# Side-chain changes in a minibinder against a MarR-type protein

The target was an HTH marR-type domain-containing protein from Actinomycetes, and the sequence used may represent a single domain. Its site combined nonpolar and charged residues from helices and adjoining loops.

Target sequence: MQADDEPDHTLCPDVAALEVLTRTLVGIAWDSAHAAPPGVTFPQMRLLLVLQTLGRVPCSHLATALGVNASSVTRLADKLEAHGYLSRGTDAHNRSVVTVEVTAAGQRVVDEVLEVRHTAFRTILDQLPEEKRQSVTAAAHDLVRAAAESSVSPVGAL

Starting minibinder, 89 residues: MSDRKLMRMILALMIEAFDNQNEKPFEKAMKLVEKLTPKKRKEVRPLVEKYYNQYKGIKKKRKDPEDIKDELKFPKIYFTFFLRSLINE

Computed backbone of the complex, before any changes:
């Protein structure tokens, strides 16, 4: 059949829907990070959120996950350690390797920020009939699995 | 002037304002927002106002100039992300 449709400058409806969804989800994540305590800047809060996911890791791994250089991680970690939200240690198998982890106090800060985010998600989901809520949940799992099985590599968390 | 061209100008002004910590480009960006068609203005004005307010909040509550400079990179990144999404619609 003849392929005389519009040029490919028209975004497919399903890709367009994901773009709109992405704006909503990124907005919720960004807004929730501002629930951090007054002395914690956004880059410091972002570091805590990423570190909580990774657990105890070398500073170099954290720099890679955040997409920033080592000196930036050091400066942010110094600030967070001064707040009592991050602690440094050494690797058990290589004492020249500095590791970092979230402290109990840092975890409480992370939990408060995540609670704001989760409340926003619950508010949105509560607008849906139960069967639609289940369908959305299944679709979200499918998208995450498809992304994980592809060459798409999302940048570190917000 | 088209909405797309106006939005690109707004983006450039907001980036300038964040990079230089200068409020005059924010004022210019707000004037350009009012030249958008009603549909695009309804989407873009809240975005510009939100990120200008975040700029002001950061400037007010942080004392260390290095913390301010480092933190302002993030509203710049997220404003750019959101506005480019609207430009590409």
């Amino acid at each position: 059949m003849q392929a005389d449709d519009e040029p490919d400058h028209t975004l497919c409806p399903d890709v367009a829907a994901l773009e709109v969804l992405t704006r909503t989800l990124v907005g919720i994540a960004w807004d929730s990070a501002h629930a951090a305590p007054p002395g914690v800047t956004f880059p410091q809060m972002r570091l805590l959120l990423v570190l909580q996911t990774l657990g105890r890791v070398p500073c170099s791994h954290l720099a890679t996950a955040l997409g920033v250089n080592a000196s930036s991680v050091t400066r942010l970690a110094d600030k967070l350690e001064a707040h009592g939200y991050l602690s440094r240690g050494t690797d058990a198998h290589n004492r020249s390797v500095v590791t970092v982890e979230v402290t109990a106090a840092g975890q409480r800060v992370v939990d408060e920020v995540l609670e704001v985010r989760h409340t926003a998600f619950r508010t949105i989901l509560d607008q849906l009939p139960e069967e639609k809520r289940q369908s959305v949940t299944a679709a979200a799992h499918d998208l995450v699995r498809a992304a994980a099985e592809s060459s798409v590599s999302p940048v570190g968390a917000l | 002037m088209s909405d797309r061209k106006l939005m690109r100008m707004i983006l450039a002004l907001m980036i300038e304002a964040f990079d230089n910590q200068n409020e005059k480009p924010f004022e210019k960006a707000m004037k350009l927002v009012e030249k958008l068609t009603p549909k695009k203005r309804k989407e873009v004005r809240p975005l510009v106002e939100k990120y200008y307010n975040q700029y002001k909040g950061i400037k007010k509550k942080r004392k260390d100039p290095e913390d301010i400079k480092d933190e302002l990179k993030f509203p710049k990144i997220y404003f750019t992300f959101f506005l480019r999404s609207l430009i590409n619609e």

All structures were computed, and every statement about binding is a prediction from a modeled interface rather than a measurement.

In the starting model, binder helix 4 lay across target Val26, Trp30, Phe42 and Pro43, while helix 3 met target Trp30 and Asp31. Acidic binder residues paired with target Arg23, Arg75 and Lys79. Each candidate was made from, and compared with, the current lead, meaning the best design up to that point.

## 1. Tyr51Phe

The Tyr51Phe candidate was predicted to bind better than the starting design and became the current lead. In binder helix 3, Tyr51 had rested against target Trp30 and hydrogen-bonded to it. Phenylalanine kept the ring contact without the bond, and binder Phe81 gained contact with target Arg23. The hydroxyl therefore appeared dispensable, perhaps because a wholly nonpolar ring is easier to bury beside tryptophan.

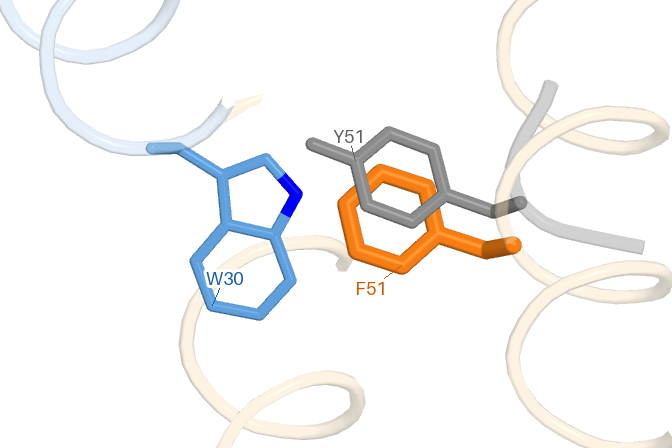
Binder Tyr51Phe beside target Trp30, with the old side chain in gray, the new one in orange and the target residue in blue. Here and below, any dashes link polar atoms that lie close in one sampled model; the text follows the consensus of the predictions, so the two can differ.

## 2. Glu71Leu

Glu71Leu produced a large predicted loss. Glu71, in binder helix 4, had contacted target Thr41 and Pro43 and hydrogen-bonded to the backbone of target Phe42. The candidate could not be placed reliably on the target, so its contacts were unknown. Leucine's side chain cannot accept a hydrogen bond, which suggested that a polar anchor had been removed.

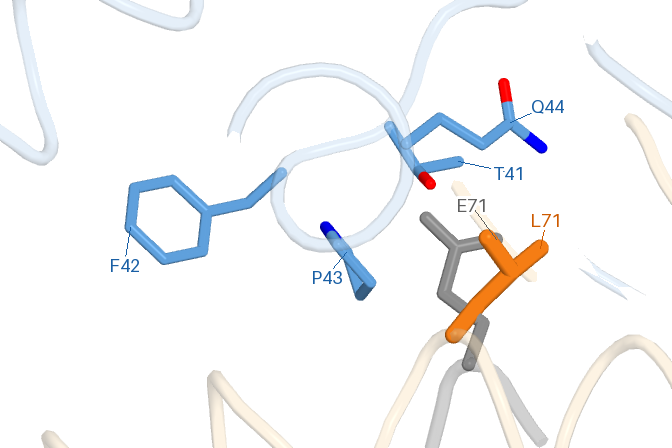
Binder Glu71Leu with target Thr41, Phe42, Pro43 and Gln44.

## 3. Arg62Ala

Arg62Ala was computed to be unfavorable. From a binder loop, arginine had reached target Thr41, whereas alanine made no lasting contact. Binder Glu71 also lost its bond to the target Phe42 backbone. New contacts from binder Arg4 to target His9 and binder Ser85 to target Glu19 evidently did not compensate. Arginine may have helped seat this end of the interface.

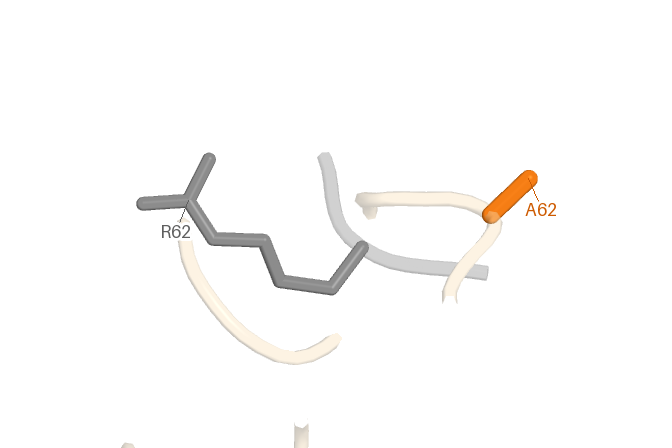
Binder Arg62Ala, with the earlier binder superimposed on the new pose.

## 4. Phe51Ala and Asp70Gln

With Phe51Ala and Asp70Gln together, the candidate was predicted to bind far worse. Binder Phe51 had covered part of target Trp30, and Asp70 in helix 4 had formed a salt bridge with target Arg75. No dependable arrangement of the complex emerged. Removing the ring, the charge or both could have been responsible.

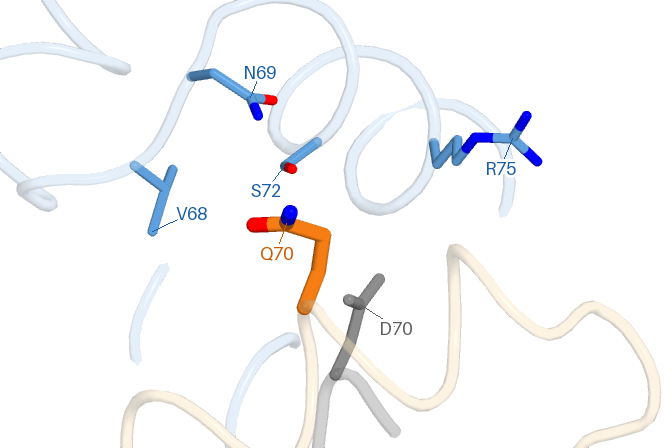
Binder Asp70Gln with target Val68, Asn69, Ser72 and Arg75.

## 5. Glu71Ile

Glu71Ile was computed to be strongly unfavorable. The binder's placement was uncertain, as it had been with leucine. Neither aliphatic side chain could reproduce glutamate's hydrogen bond to the target Phe42 backbone, strengthening the inference that nonpolar bulk near target Thr41 and Pro43 was no substitute for it.

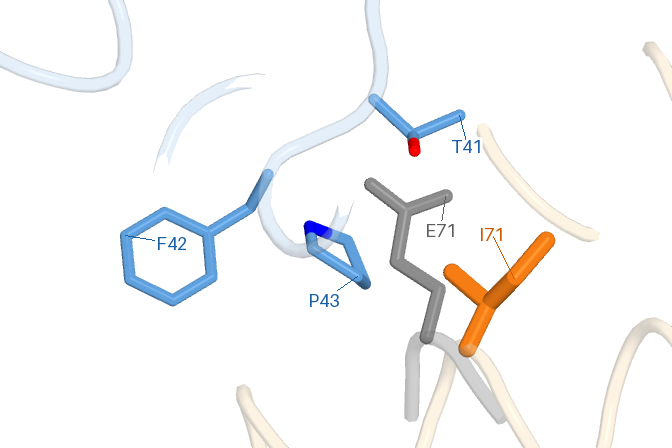
Binder Glu71Ile with target Thr41, Phe42 and Pro43.

## 6. Lys39Arg

Lys39Arg left predicted binding essentially unchanged and was not retained. This change in binder helix 3 preserved the positive charge, and neither side chain engaged the target consistently.

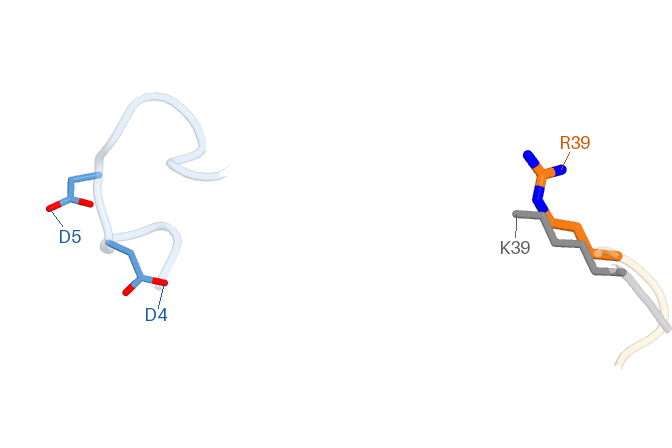
Binder Lys39Arg with target Asp4 and Asp5.

## 7. Pro46Ala and Phe74Tyr

Pro46Ala and Phe74Tyr together gave a predicted gain, and both entered the current lead. Binder position 46, in helix 3, had no persistent target contact before or after. In helix 4, Tyr74 kept phenylalanine's contacts with target Trp30, Phe42 and Pro43 but lost the one with target Arg46. These contacts did not explain the gain. Replacing proline may have steadied helix 3, but neither change was tested alone.

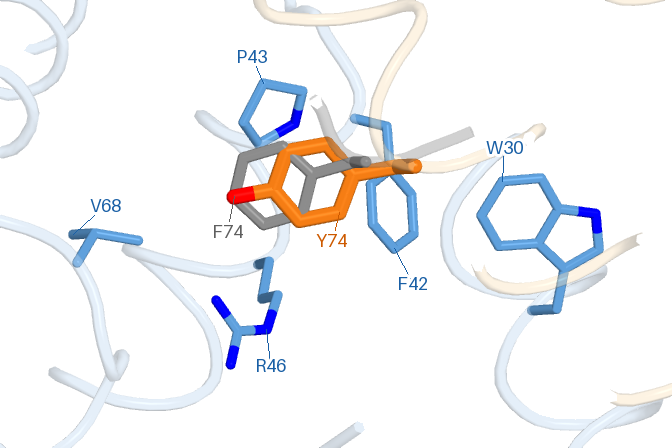
Binder Phe74Tyr with target Trp30, Phe42, Pro43, Arg46 and Val68.

## 8. Gln54Ile and Asp70Asn

Combining Gln54Ile with Asp70Asn led to a large predicted loss. Gln54, in binder helix 3, had lain against target Trp30 and hydrogen-bonded to it, while binder Asp70 by now only grazed target Pro43, Arg75 and Leu76. The new complex was too uncertain for contacts to be assigned. Losing glutamine's hydrogen bond was a plausible cause, although this candidate, like candidate 4, also removed the charge at position 70.

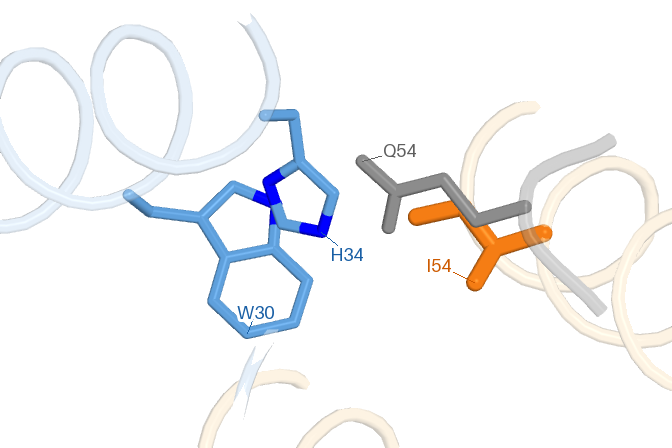
Binder Gln54Ile with target Trp30 and His34.

## 9. Arg62Phe

The Arg62Phe candidate was predicted to bind far worse. The binder's loop arginine had contacted target Thr41, and with phenylalanine no trustworthy binding geometry was found. Taken with the alanine result, this suggested that the position depended on arginine's flexible reach or polar tip, which a rigid ring could not supply.

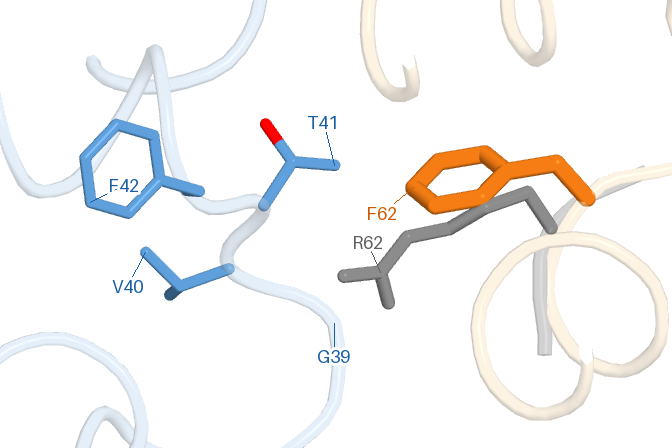
Binder Arg62Phe, superimposed on the earlier design's pose, with target Gly39, Val40, Thr41 and Phe42.

## 10. Pro75Leu

Pro75Leu was computed to be favorable and was carried into the current lead. Both residues contacted target Trp30 from binder helix 4. Elsewhere, binder Asp67 gained contact with target Thr41, and binder Asp70 with target Pro43. Leucine restores the backbone hydrogen-bond donor that proline lacks and offers more nonpolar surface, so it may have let a more regular helix settle against the target.

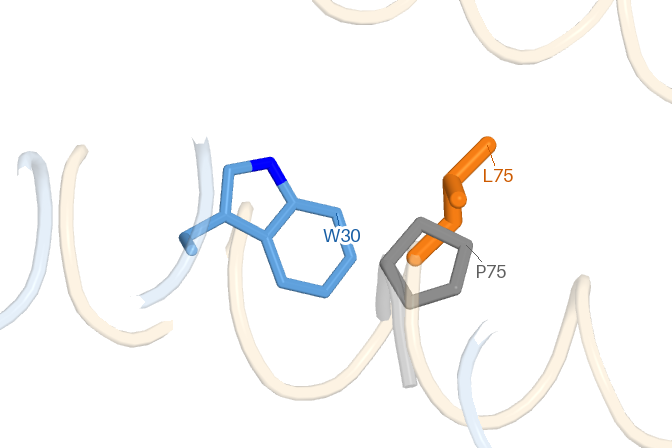
Binder Pro75Leu beside target Trp30.

## 11. Lys24Glu

Lys24Glu was computed to be neutral, and the current lead stood. Although the change reversed a charge in binder helix 2, neither residue held a contact with the target, which probably explained the tolerance.

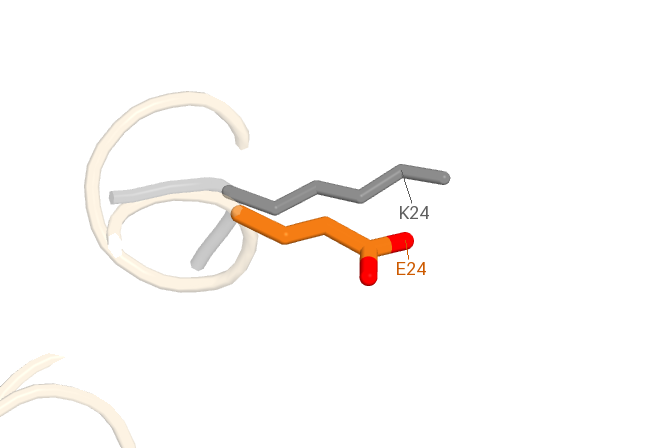
The binder's Lys24Glu change, with no target residue near enough to appear.

## 12. Ile77Met and Glu89Asp

The candidate carrying Ile77Met and Glu89Asp was predicted to bind about as well as the current lead, and neither change was kept. Binder position 77 lay in helix 4 but made no sustained target contact with either side chain. At the binder's C-terminus, aspartate preserved glutamate's salt bridge to target Arg23.

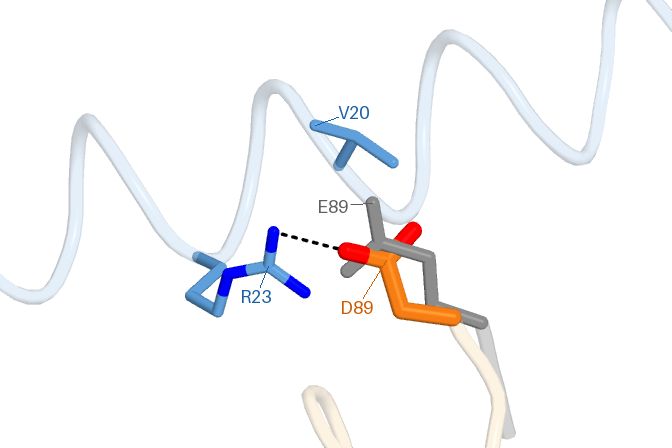
Binder Glu89Asp with target Val20 and Arg23.

## 13. Tyr74Leu

Tyr74Leu brought a large predicted loss. In binder helix 4, leucine still touched target Phe42 and Pro43 but no longer reached target Trp30. Phenylalanine and tyrosine had each spanned these residues, suggesting that a broad aromatic ring was needed to bridge the patch.

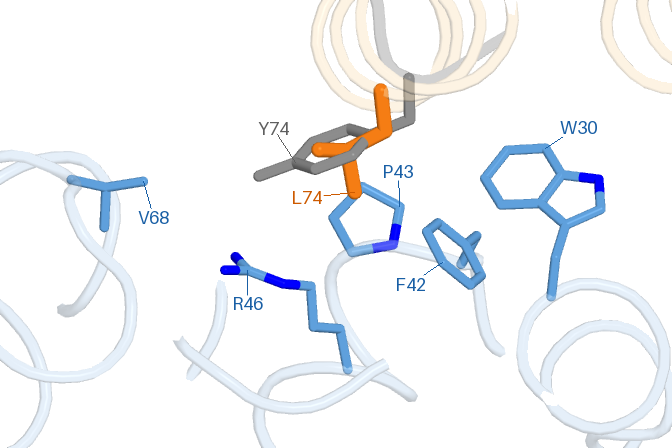
Binder Tyr74Leu with target Trp30, Phe42, Pro43, Arg46 and Val68.

## 14. Glu89Asp

On its own, Glu89Asp made no appreciable difference to predicted binding and was not adopted. The shorter acid still formed the salt bridge with target Arg23, presumably because the binder's terminus and the arginine could both adjust.

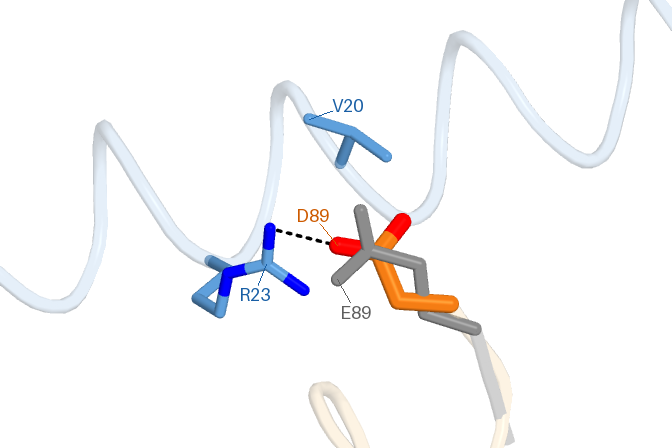
Target Val20 and Arg23 near the binder's Glu89Asp change.

## 15. Tyr52Phe and Glu89Asp

Pairing Tyr52Phe with Glu89Asp yielded neither a predicted gain nor a loss, leaving the current lead in place. Unlike its neighbor at position 51, binder residue 52 in helix 3 had no stable target contact, with or without its hydroxyl. Binder Asp89 again paired with target Arg23.

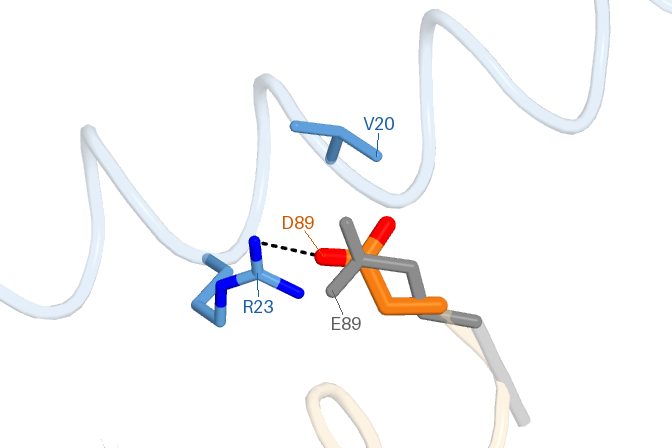
Binder Glu89Asp alongside target Val20 and Arg23.

## Final design and target preferences

Candidate 10 was the best overall. It carried Pro46Ala, Tyr51Phe, Phe74Tyr and Pro75Leu, had a confidently modeled interface, and was predicted to bind far better than the starting design.

Final sequence: MSDRKLMRMILALMIEAFDNQNEKPFEKAMKLVEKLTPKKRKEVRALVEKFYNQYKGIKKKRKDPEDIKDELKYLKIYFTFFLRSLINE

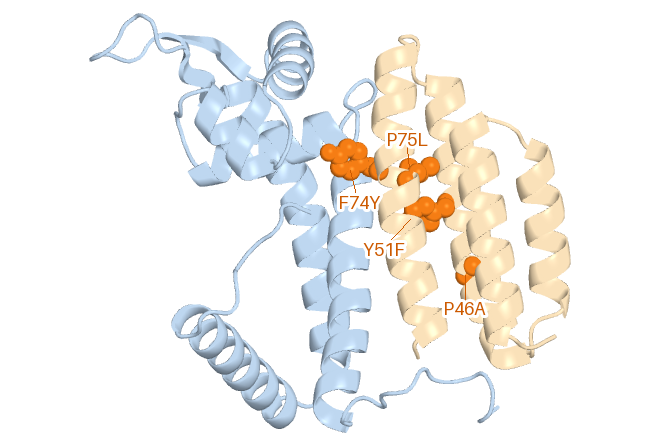
The final complex, with the target in pale blue, the binder in pale orange and side chains that differ from the start as orange spheres.

The predictions favored a binder that surrounded target Trp30 with phenylalanine at position 51, an aromatic ring at 74 that also reached target Phe42 and Pro43, and leucine in place of proline at 75. Binder Gln54 added a hydrogen bond to the same tryptophan. Binder Tyr78, Phe81 and Phe82 extended the nonpolar face over target Val26, although they were never varied.

Around target Val40 to Phe42, the predictions favored polar binder residues, namely arginine at 62 and glutamate at 71, both of which hydrogen-bonded to the target backbone in the final model. Either acid served at binder position 89, opposite target Arg23. Salt bridges from binder Lys50 to target Asp31, and from binder Asp64 and Asp67 to target Lys79, were present but untested.

The predictions disfavored aliphatic residues at binder position 71, alanine or phenylalanine at 62, and leucine at 74. They also argued for caution in removing the ring at 51, the amide at 54 or the charge at 70, though those changes were examined only in pairs.